Mutational analysis of a minibinder against a PTS system IIB component

The target was the PTS system sorbose subfamily IIB component from Anaerococcus.

Target sequence: MIKLLRIDHRLLHGQVAFSWSQALNANAILLANDALVHDKLRQNVIKFSKPAGVKVIAKSLEDSVAAIKSGVTDKYNLFIIVESIEDCEKLVNALDIKEVNLGGTYPHEGYEKLEVAVYANEEDKNILRRMIANGVDVYIQGVPSSNRVNVKDII

Starting minibinder sequence: DEEDEEEDEEIREYLRENPDEVREYLKRELKEALKEEGFSKEEIRAILQLDKNDAMKVVERYDDPSDAAMLDVLDYFEVMAKLDELVAEQ

This is the structural model for those sequences.
């Protein structure tokens, strides 16, 4: 059962992994990322740093969709993390997801800062607008203890 | 369970065989995190040259201890210490 889809350009990192895993009662984290599946160093460091009792899985975007649609992940309290707003929309559309946590995006030069840790260009904002127009609840929240900022209120 | 234990052993073996690559990766990750949090290149270089306690004191001068930079430095040193212990074990 999908508990949350999060955008985080750092994917899985220390205190974020612990905080969200506990808040979601997650027992599996799916890192849905095309580059990560070929990056053995990054995968092993992430898995070495993971919270105890939580399984971490790396899959391409396509294989992540296939795994979820097949039902093999239904037994998990599943926390899904993608790297970018663009990748997020691919999963939202493929899986009909209605809730998105916008945790953080890479601060590219020239990008607009929408909120703490969240940077976007016009294409990113158009993606966010499309998801919102389709009824997706998109909110900025870095850690569970922070207040939510709804993206529809700031773009 | 046993599948998770086998994966953990494979991960530990990889890290044991590649410690310098892992250390460089961890340093790069901390540099990027601190850069995103507004630290200058000179401040970041200084933090990376310090031990945990001194690095924490430098970060405390710029941020509240509960802020992202403090957490990033703590995570870095915790993982580095785990790696050092792993390499020392055989």
């Amino acid at each position: 059962m999908i508990k949350l889809l999060r955008i985080d350009h750092r994917l899985l990192h220390g205190q974020v992994a612990f905080s969200w895993s506990q808040a979601l009662n997650a027992n599996a984290i799916l890192l849905a990322n095309d580059a990560l599946v070929h990056d053995k160093l990054r995968q092993n460091v992430i898995k070495f740093s993971k919270p105890a009792g939580v399984k971490v899985i790396a899959k391409s975007l396509e294989d992540s969709v296939a795994a979820i649609k097949s039902g093999v992940t239904d037994k998990y309290n599943l926390f899904i993390i993608v790297e970018s707003i663009e990748d997020c929309e691919k999963l939202v559309n493929a899986l009909d997801i209605k809730e998105v946590n916008l945790g953080g995006t890479y601060p590219h030069e020239g990008y607009e800062k929408l909120e703490v840790a969240v940077y976007a260009n016009e294409e990113d904002k158009n993606i966010l607008r499309r998801m919102i127009a389709n009824g997706v609840d998109v909110y900025i929240q870095g850690v569970p203890s922070s207040n939510r900022v709804n993206v529809k209120d700031i773009i | 369970d046993e599948e998770d234990e086998e994966e953990d052993e494979e991960i530990r073996e990889y890290l044991r065989e590649n410690p310098d690559e892992v250390r460089e990766y961890l340093k790069r990750e901390l540099k990027e995190a601190l850069k995103e949090e507004g630290f200058s290149k000179e401040e970041i270089r200084a933090i990376l040259q310090l031990d945990k306690n001194d690095a924490m004191k430098v970060v405390e001068r710029y941020d509240d201890p509960s802020d992202a930079a403090m957490l990033d430095v703590l995570d870095y040193f915790e993982v580095m210490a785990k790696l050092d212990e792993l390499v020392a074990e055989q």

All structures and changes in binding described here were predicted by computation, and none was measured.

1. The binder mutations Glu7Ala, Leu15Asn, Leu26Met and Lys82Arg sharply lowered predicted affinity relative to the starting design, which remained the parent. Ala7 lost the salt bridge to target Lys47, and Asn15 only grazed target Asn44 and Phe48, against which leucine had packed. These losses probably outweighed the closer contact of Met26 with target Val45. Arg82 engaged target Phe48 as lysine had.

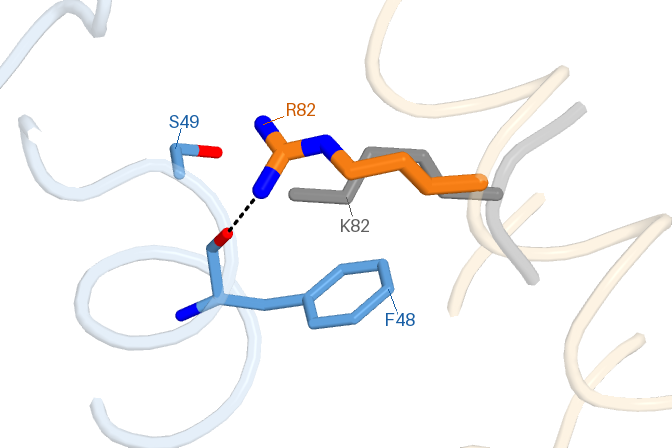
Lys82Arg beside target Phe48 and Ser49, with the old side chain gray, the new one orange and target residues blue. Each close-up shows one of several predicted models, with close polar atoms joined by dashes; only those that persist from model to model count as bonds in the text.

2. The mutant combining Tyr25Arg, Glu32Ser, Leu71Ile and Leu86Tyr was strongly disfavored by the calculation. Tyr25 had covered target Leu41, Arg42 and Val45, whereas arginine kept only Arg42, plausibly trading hydrophobic burial for charge repulsion. Ile71 and Tyr86 preserved packing against target Gln15 and Phe48, respectively, and Ser32 stayed peripheral.

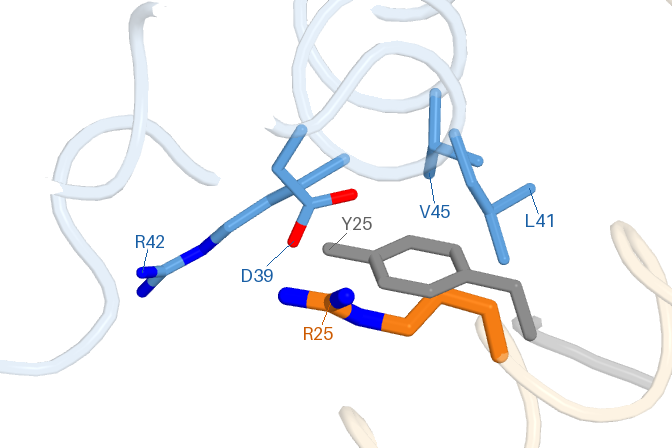
Tyr25Arg with target Leu41, Arg42 and Val45.

3. Val22Trp with Glu32Phe was predicted to be highly deleterious. Both rings added contacts: Trp22 extended from target Val45 to Leu41 and Asn44, and Phe32 lay against target His9, Tyr106 and Pro107. However, binder Ile11 and Tyr14 lost some of their packing, suggesting that the added bulk disturbed the seating of helix 1.

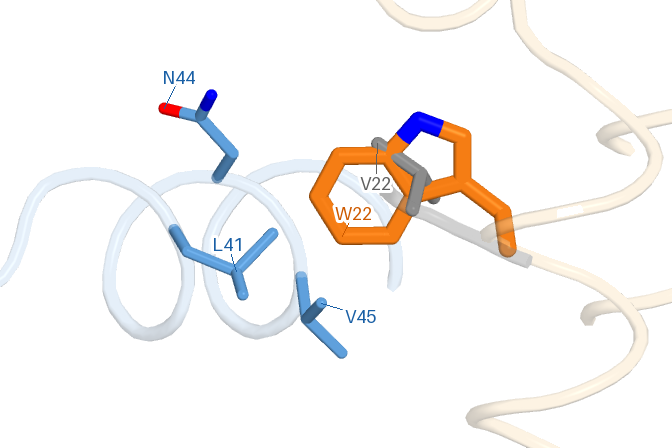
Val22Trp with target Leu41, Asn44 and Val45.

4. Glu36Gln and Asp75Asn left predicted affinity essentially unchanged and were not retained. Gln36 still hydrogen-bonded to target His9 and rested on Pro107, interactions that need no charge. Asn75 stayed against target Gly14 but gave up its hydrogen bonds to Gln15, which may therefore have contributed little.

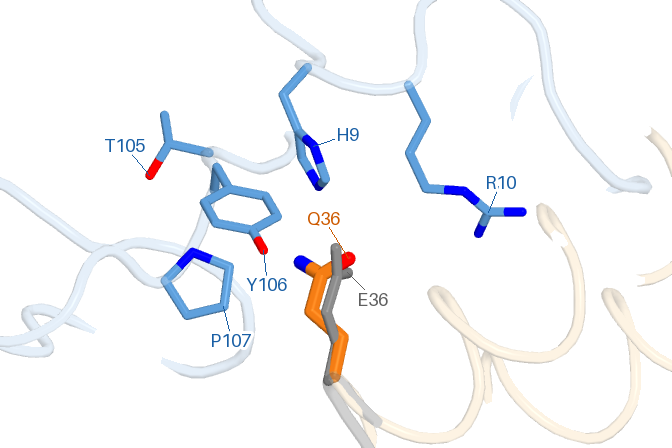
Glu36Gln with target His9, Arg10 and Pro107.

5. With Tyr14Trp and Leu15Tyr, the design was much less likely to bind, by the model. Trp14 lost contact with target Lys40 and the hydrogen bond to the backbone of target Leu41. Tyr15 added hydrogen bonds to the target backbone at Asn44 and Val45, but this face of helix 1 apparently accommodated the larger pair poorly.

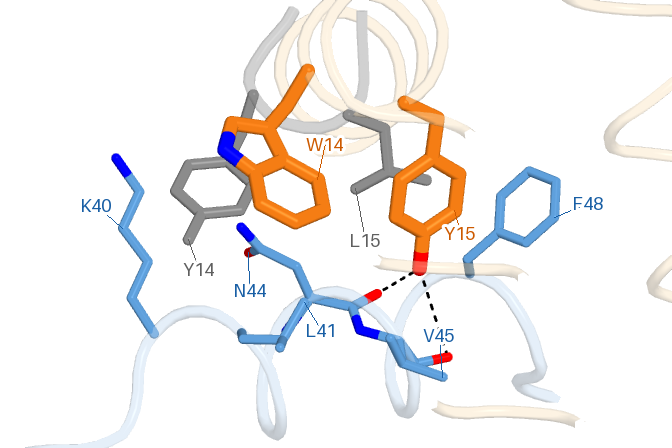
Tyr14Trp and Leu15Tyr with target Lys40, Leu41, Asn44, Val45 and Phe48.

6. Ala68Gln and Leu71Phe, both in helix 5, raised predicted affinity, and this mutant became the parent. Gln68 brushed target Arg10, His13 and Val16, where alanine had made no lasting contact, while Phe71 packed against target Gln15 as leucine had. The larger side chains may have filled this region better, although the contacts offered no clear explanation.

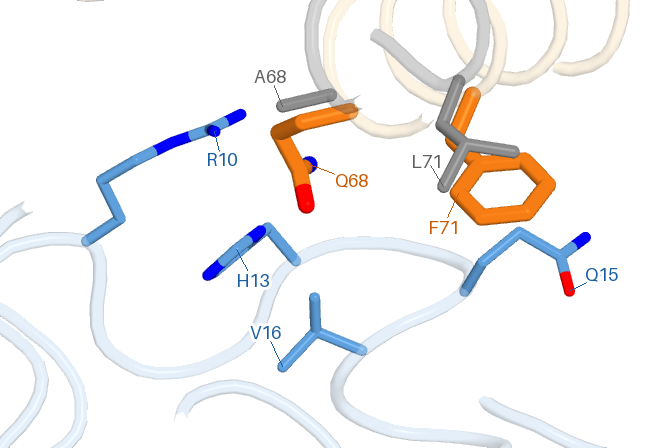
Ala68Gln and Leu71Phe with target Arg10, His13, Gln15 and Val16.

7. Tyr14His with Glu36Thr was disfavored by the calculation. His14 exchanged packing against target Asn44 for a hydrogen bond, and binder Ile11 lost contact with target Phe48. Thr36 kept target His9 and Pro107 and added Ala117 and Tyr119, so poorer packing along helix 1 seemed the likelier cause.

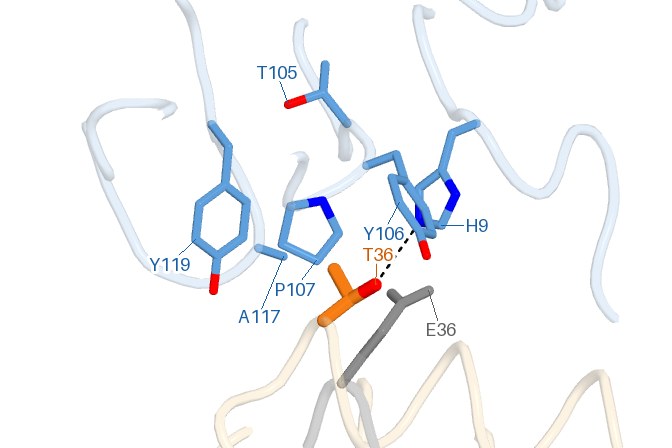
Glu36Thr with target His9, Pro107, Ala117 and Tyr119.

8. Ile11Val, Leu26Met, Val79Leu and Leu83Phe were together predicted to be beneficial, and all passed into the new parent. Met26 and Phe83 turned glancing contacts into packing against target Val45 and Phe48, respectively, and Leu79 reached target Ser49 as well as Phe48. Val11 kept the contacts of isoleucine. Elsewhere, binder Asp8 gained a salt bridge to target Lys50, while binder Val22 parted from target Val45. Fuller enclosure of the target's hydrophobic patch was a plausible cause, but no single mutation could be credited.

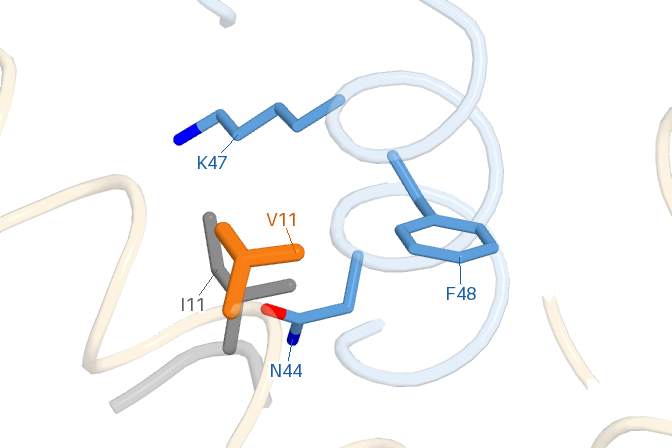
Ile11Val with target Asn44, Lys47 and Phe48.

9. The Glu13Ala and Lys82Arg mutant was computed to be neutral and was set aside. Position 13 made no stable target contact in either form. Arg82, long and cationic like lysine, preserved the packing and backbone hydrogen bond at target Phe48. The bridge from binder Asp8 to target Lys50 disappeared without evident cost.

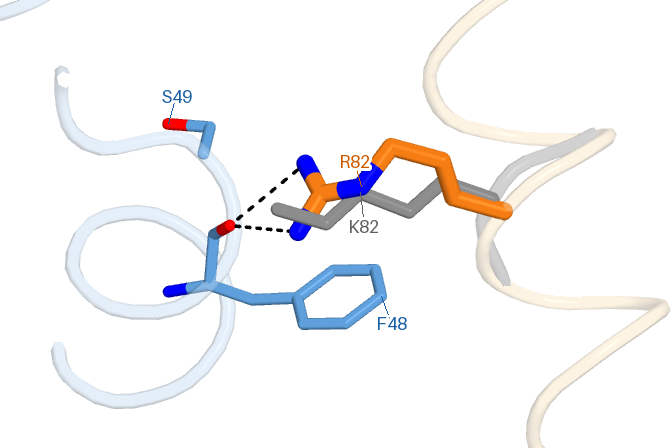
Lys82Arg with target Phe48 and Ser49.

10. On introduction of Ala33Pro, Glu36Gln, Asp72Lys and Leu74Gln, predicted affinity fell. Lys72 replaced a salt bridge to target Arg10 with a probably repulsive pairing, and Gln36 here lost the hydrogen bond to target His9. Pro33 packed against target Arg10 but may have strained helix 2, while Gln74 only skimmed target Gln15.

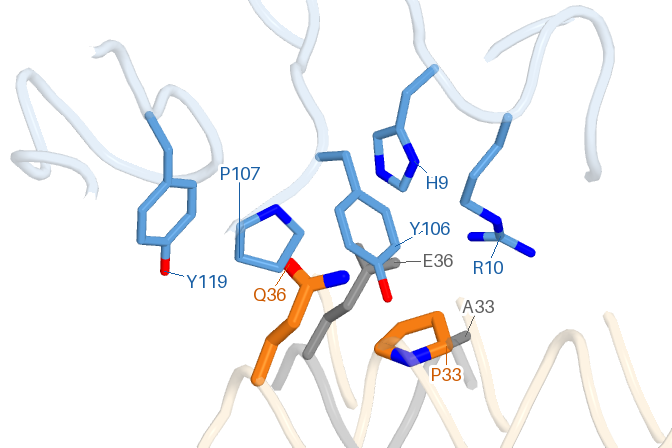
Ala33Pro and Glu36Gln with target His9, Arg10 and Pro107.

11. Glu9Lys, Glu21Asp, Met26Ile and Phe71Leu made binding less likely, by the model. The shorter, branched Ile26 withdrew from target Val45, and binder Tyr25 lost target Leu41, suggesting looser packing of helix 2. Asp21 still met target Leu41, and Lys9 lay outside the interface. Leu71 contacted target Gln15 and Val16, but this reversal of a retained mutation could also have contributed.

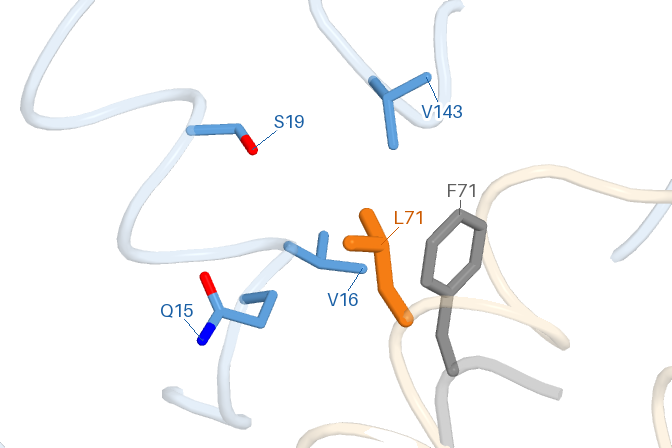
Phe71Leu with target Gln15 and Val16.

12. For Glu7Ile, Asp8Ser, Tyr25Asn and Glu32Lys, predicted affinity fell steeply. Positions 7 and 8 lost their salt bridges to target Lys47, Lys55 and Lys50, although Ile7 found target Phe48. Asn25 no longer reached target Arg42, and Lys32 brought a positive charge near it. The binder also shifted on the target, consistent with a poorer electrostatic match to this basic surface.

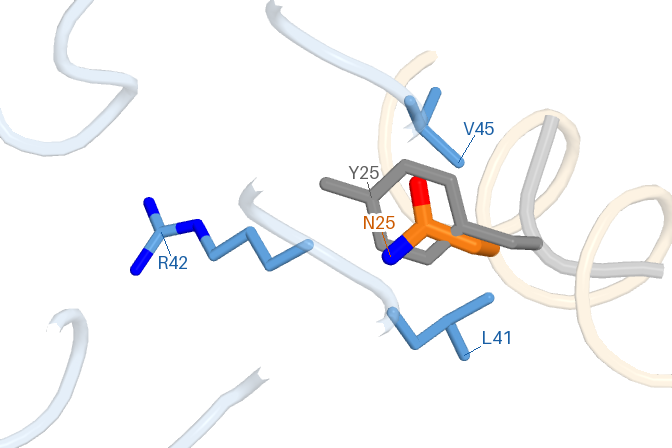
Tyr25Asn with target Leu41, Arg42 and Val45.

13. The combination of Val11Ala, Glu21Leu, Ala33Thr and Phe83Glu was predicted to be severely deleterious. Ala11 lost target Lys47 and Phe48, Glu83 scarcely reached that ring, and binder Lys82 lost its hydrogen bond to the target backbone. Uncovering target Phe48 probably cost more than Thr33 gained by hydrogen bonding to target Arg10. Leu21 maintained the contact with target Leu41.

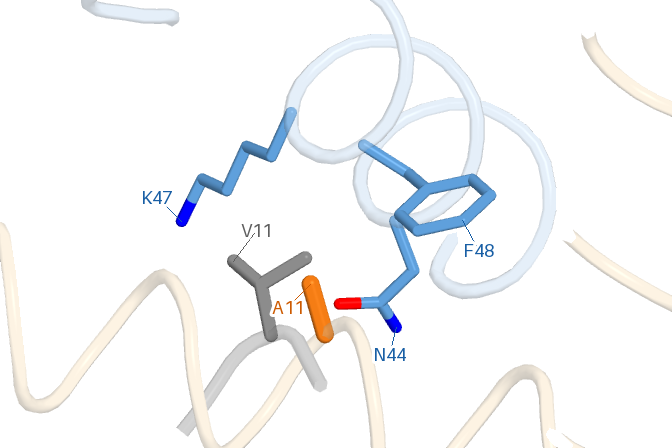
Val11Ala with target Asn44, Lys47 and Phe48.

14. Leu15Phe with Asp72Ile was heavily disfavored by the calculation. Ile72 could not form the salt bridge to target Arg10. Phe15 gained contact with target Val45 while binder Met26 lost it, which suggested crowding. Either mutation could have been responsible.

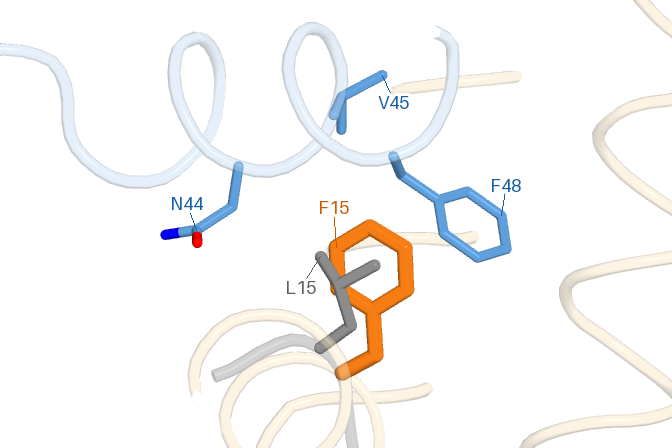
Leu15Phe with target Asn44, Val45 and Phe48.

15. Glu3Leu and Glu21Asp had no appreciable effect on predicted affinity, and the parent was kept. Position 3, previously free, now packed against target Ile57, Thr73 and Tyr76, and binder Glu5 paired with target Lys55. Salt bridges lost from binder Asp4, Glu7 and Asp8 may have offset these gains. Asp21 remained against target Leu41.

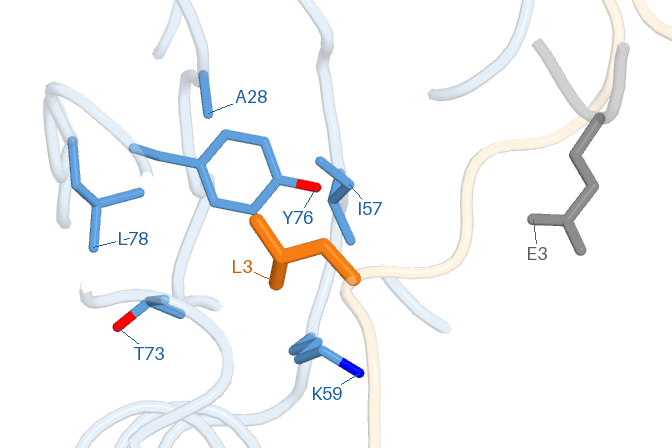
Glu3Leu with target Ile57, Thr73 and Tyr76, the old binder superimposed on the new pose.

16. Leu74Ala with Lys82Arg was predicted to be neutral and was not adopted. Neither side chain at position 74 made a persistent target contact, and Arg82 again reproduced the interactions of lysine with target Phe48.

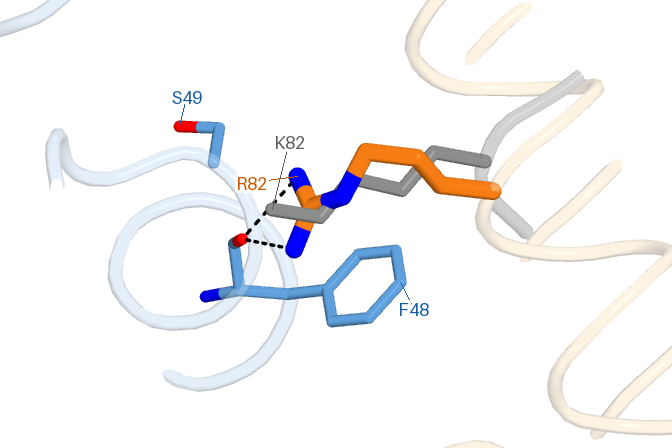
Lys82Arg alongside target Phe48 and Ser49.

The best design overall was mutant 8, which carried Ile11Val, Leu26Met, Ala68Gln, Leu71Phe, Val79Leu and Leu83Phe. Its predicted affinity exceeded that of the starting design, and its interface was modelled with confidence.

Final sequence: DEEDEEEDEEVREYLRENPDEVREYMKRELKEALKEEGFSKEEIRAILQLDKNDAMKVVERYDDPSDQAMFDVLDYFELMAKFDELVAEQ

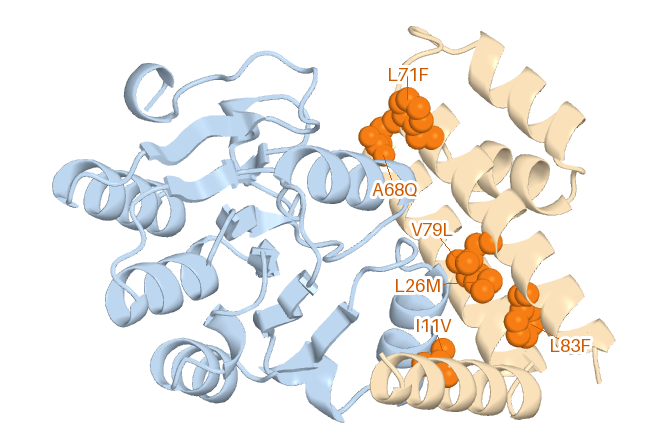
The final complex, with the target pale blue, the binder pale orange and side chains that differ from the start as orange spheres.

Taken together, the predictions favored a close, largely hydrophobic fit around the target helix bearing Leu41, Val45 and Phe48. Binder Val11, Leu15, Leu79, Phe83 and Leu86 surrounded target Phe48, with either lysine or arginine at position 82 hydrogen bonding to its backbone. Binder Tyr14, Tyr25 and Met26 covered the remainder of that helical face.

Around this core, the calculation favored acidic side chains opposite basic ones, notably binder Asp72 facing target Arg10 and the acidic start of helix 1 facing the target lysines, although individual bridges in the latter group appeared dispensable. It also favored binder Gln68 and Phe71 as a pair near target Gln15, and accepted glutamate or glutamine at binder position 36 beside target His9.

The changes to avoid, inferred from mutants that each carried several mutations, were alanine at binder position 11, polar residues at 15 or 83, larger aromatic rings at 14, 15 or 22, loss of Tyr25 or Asp72, and positive charge near target Arg10 or Arg42. Additional contacts alone did not reliably raise predicted affinity, particularly when they displaced existing packing.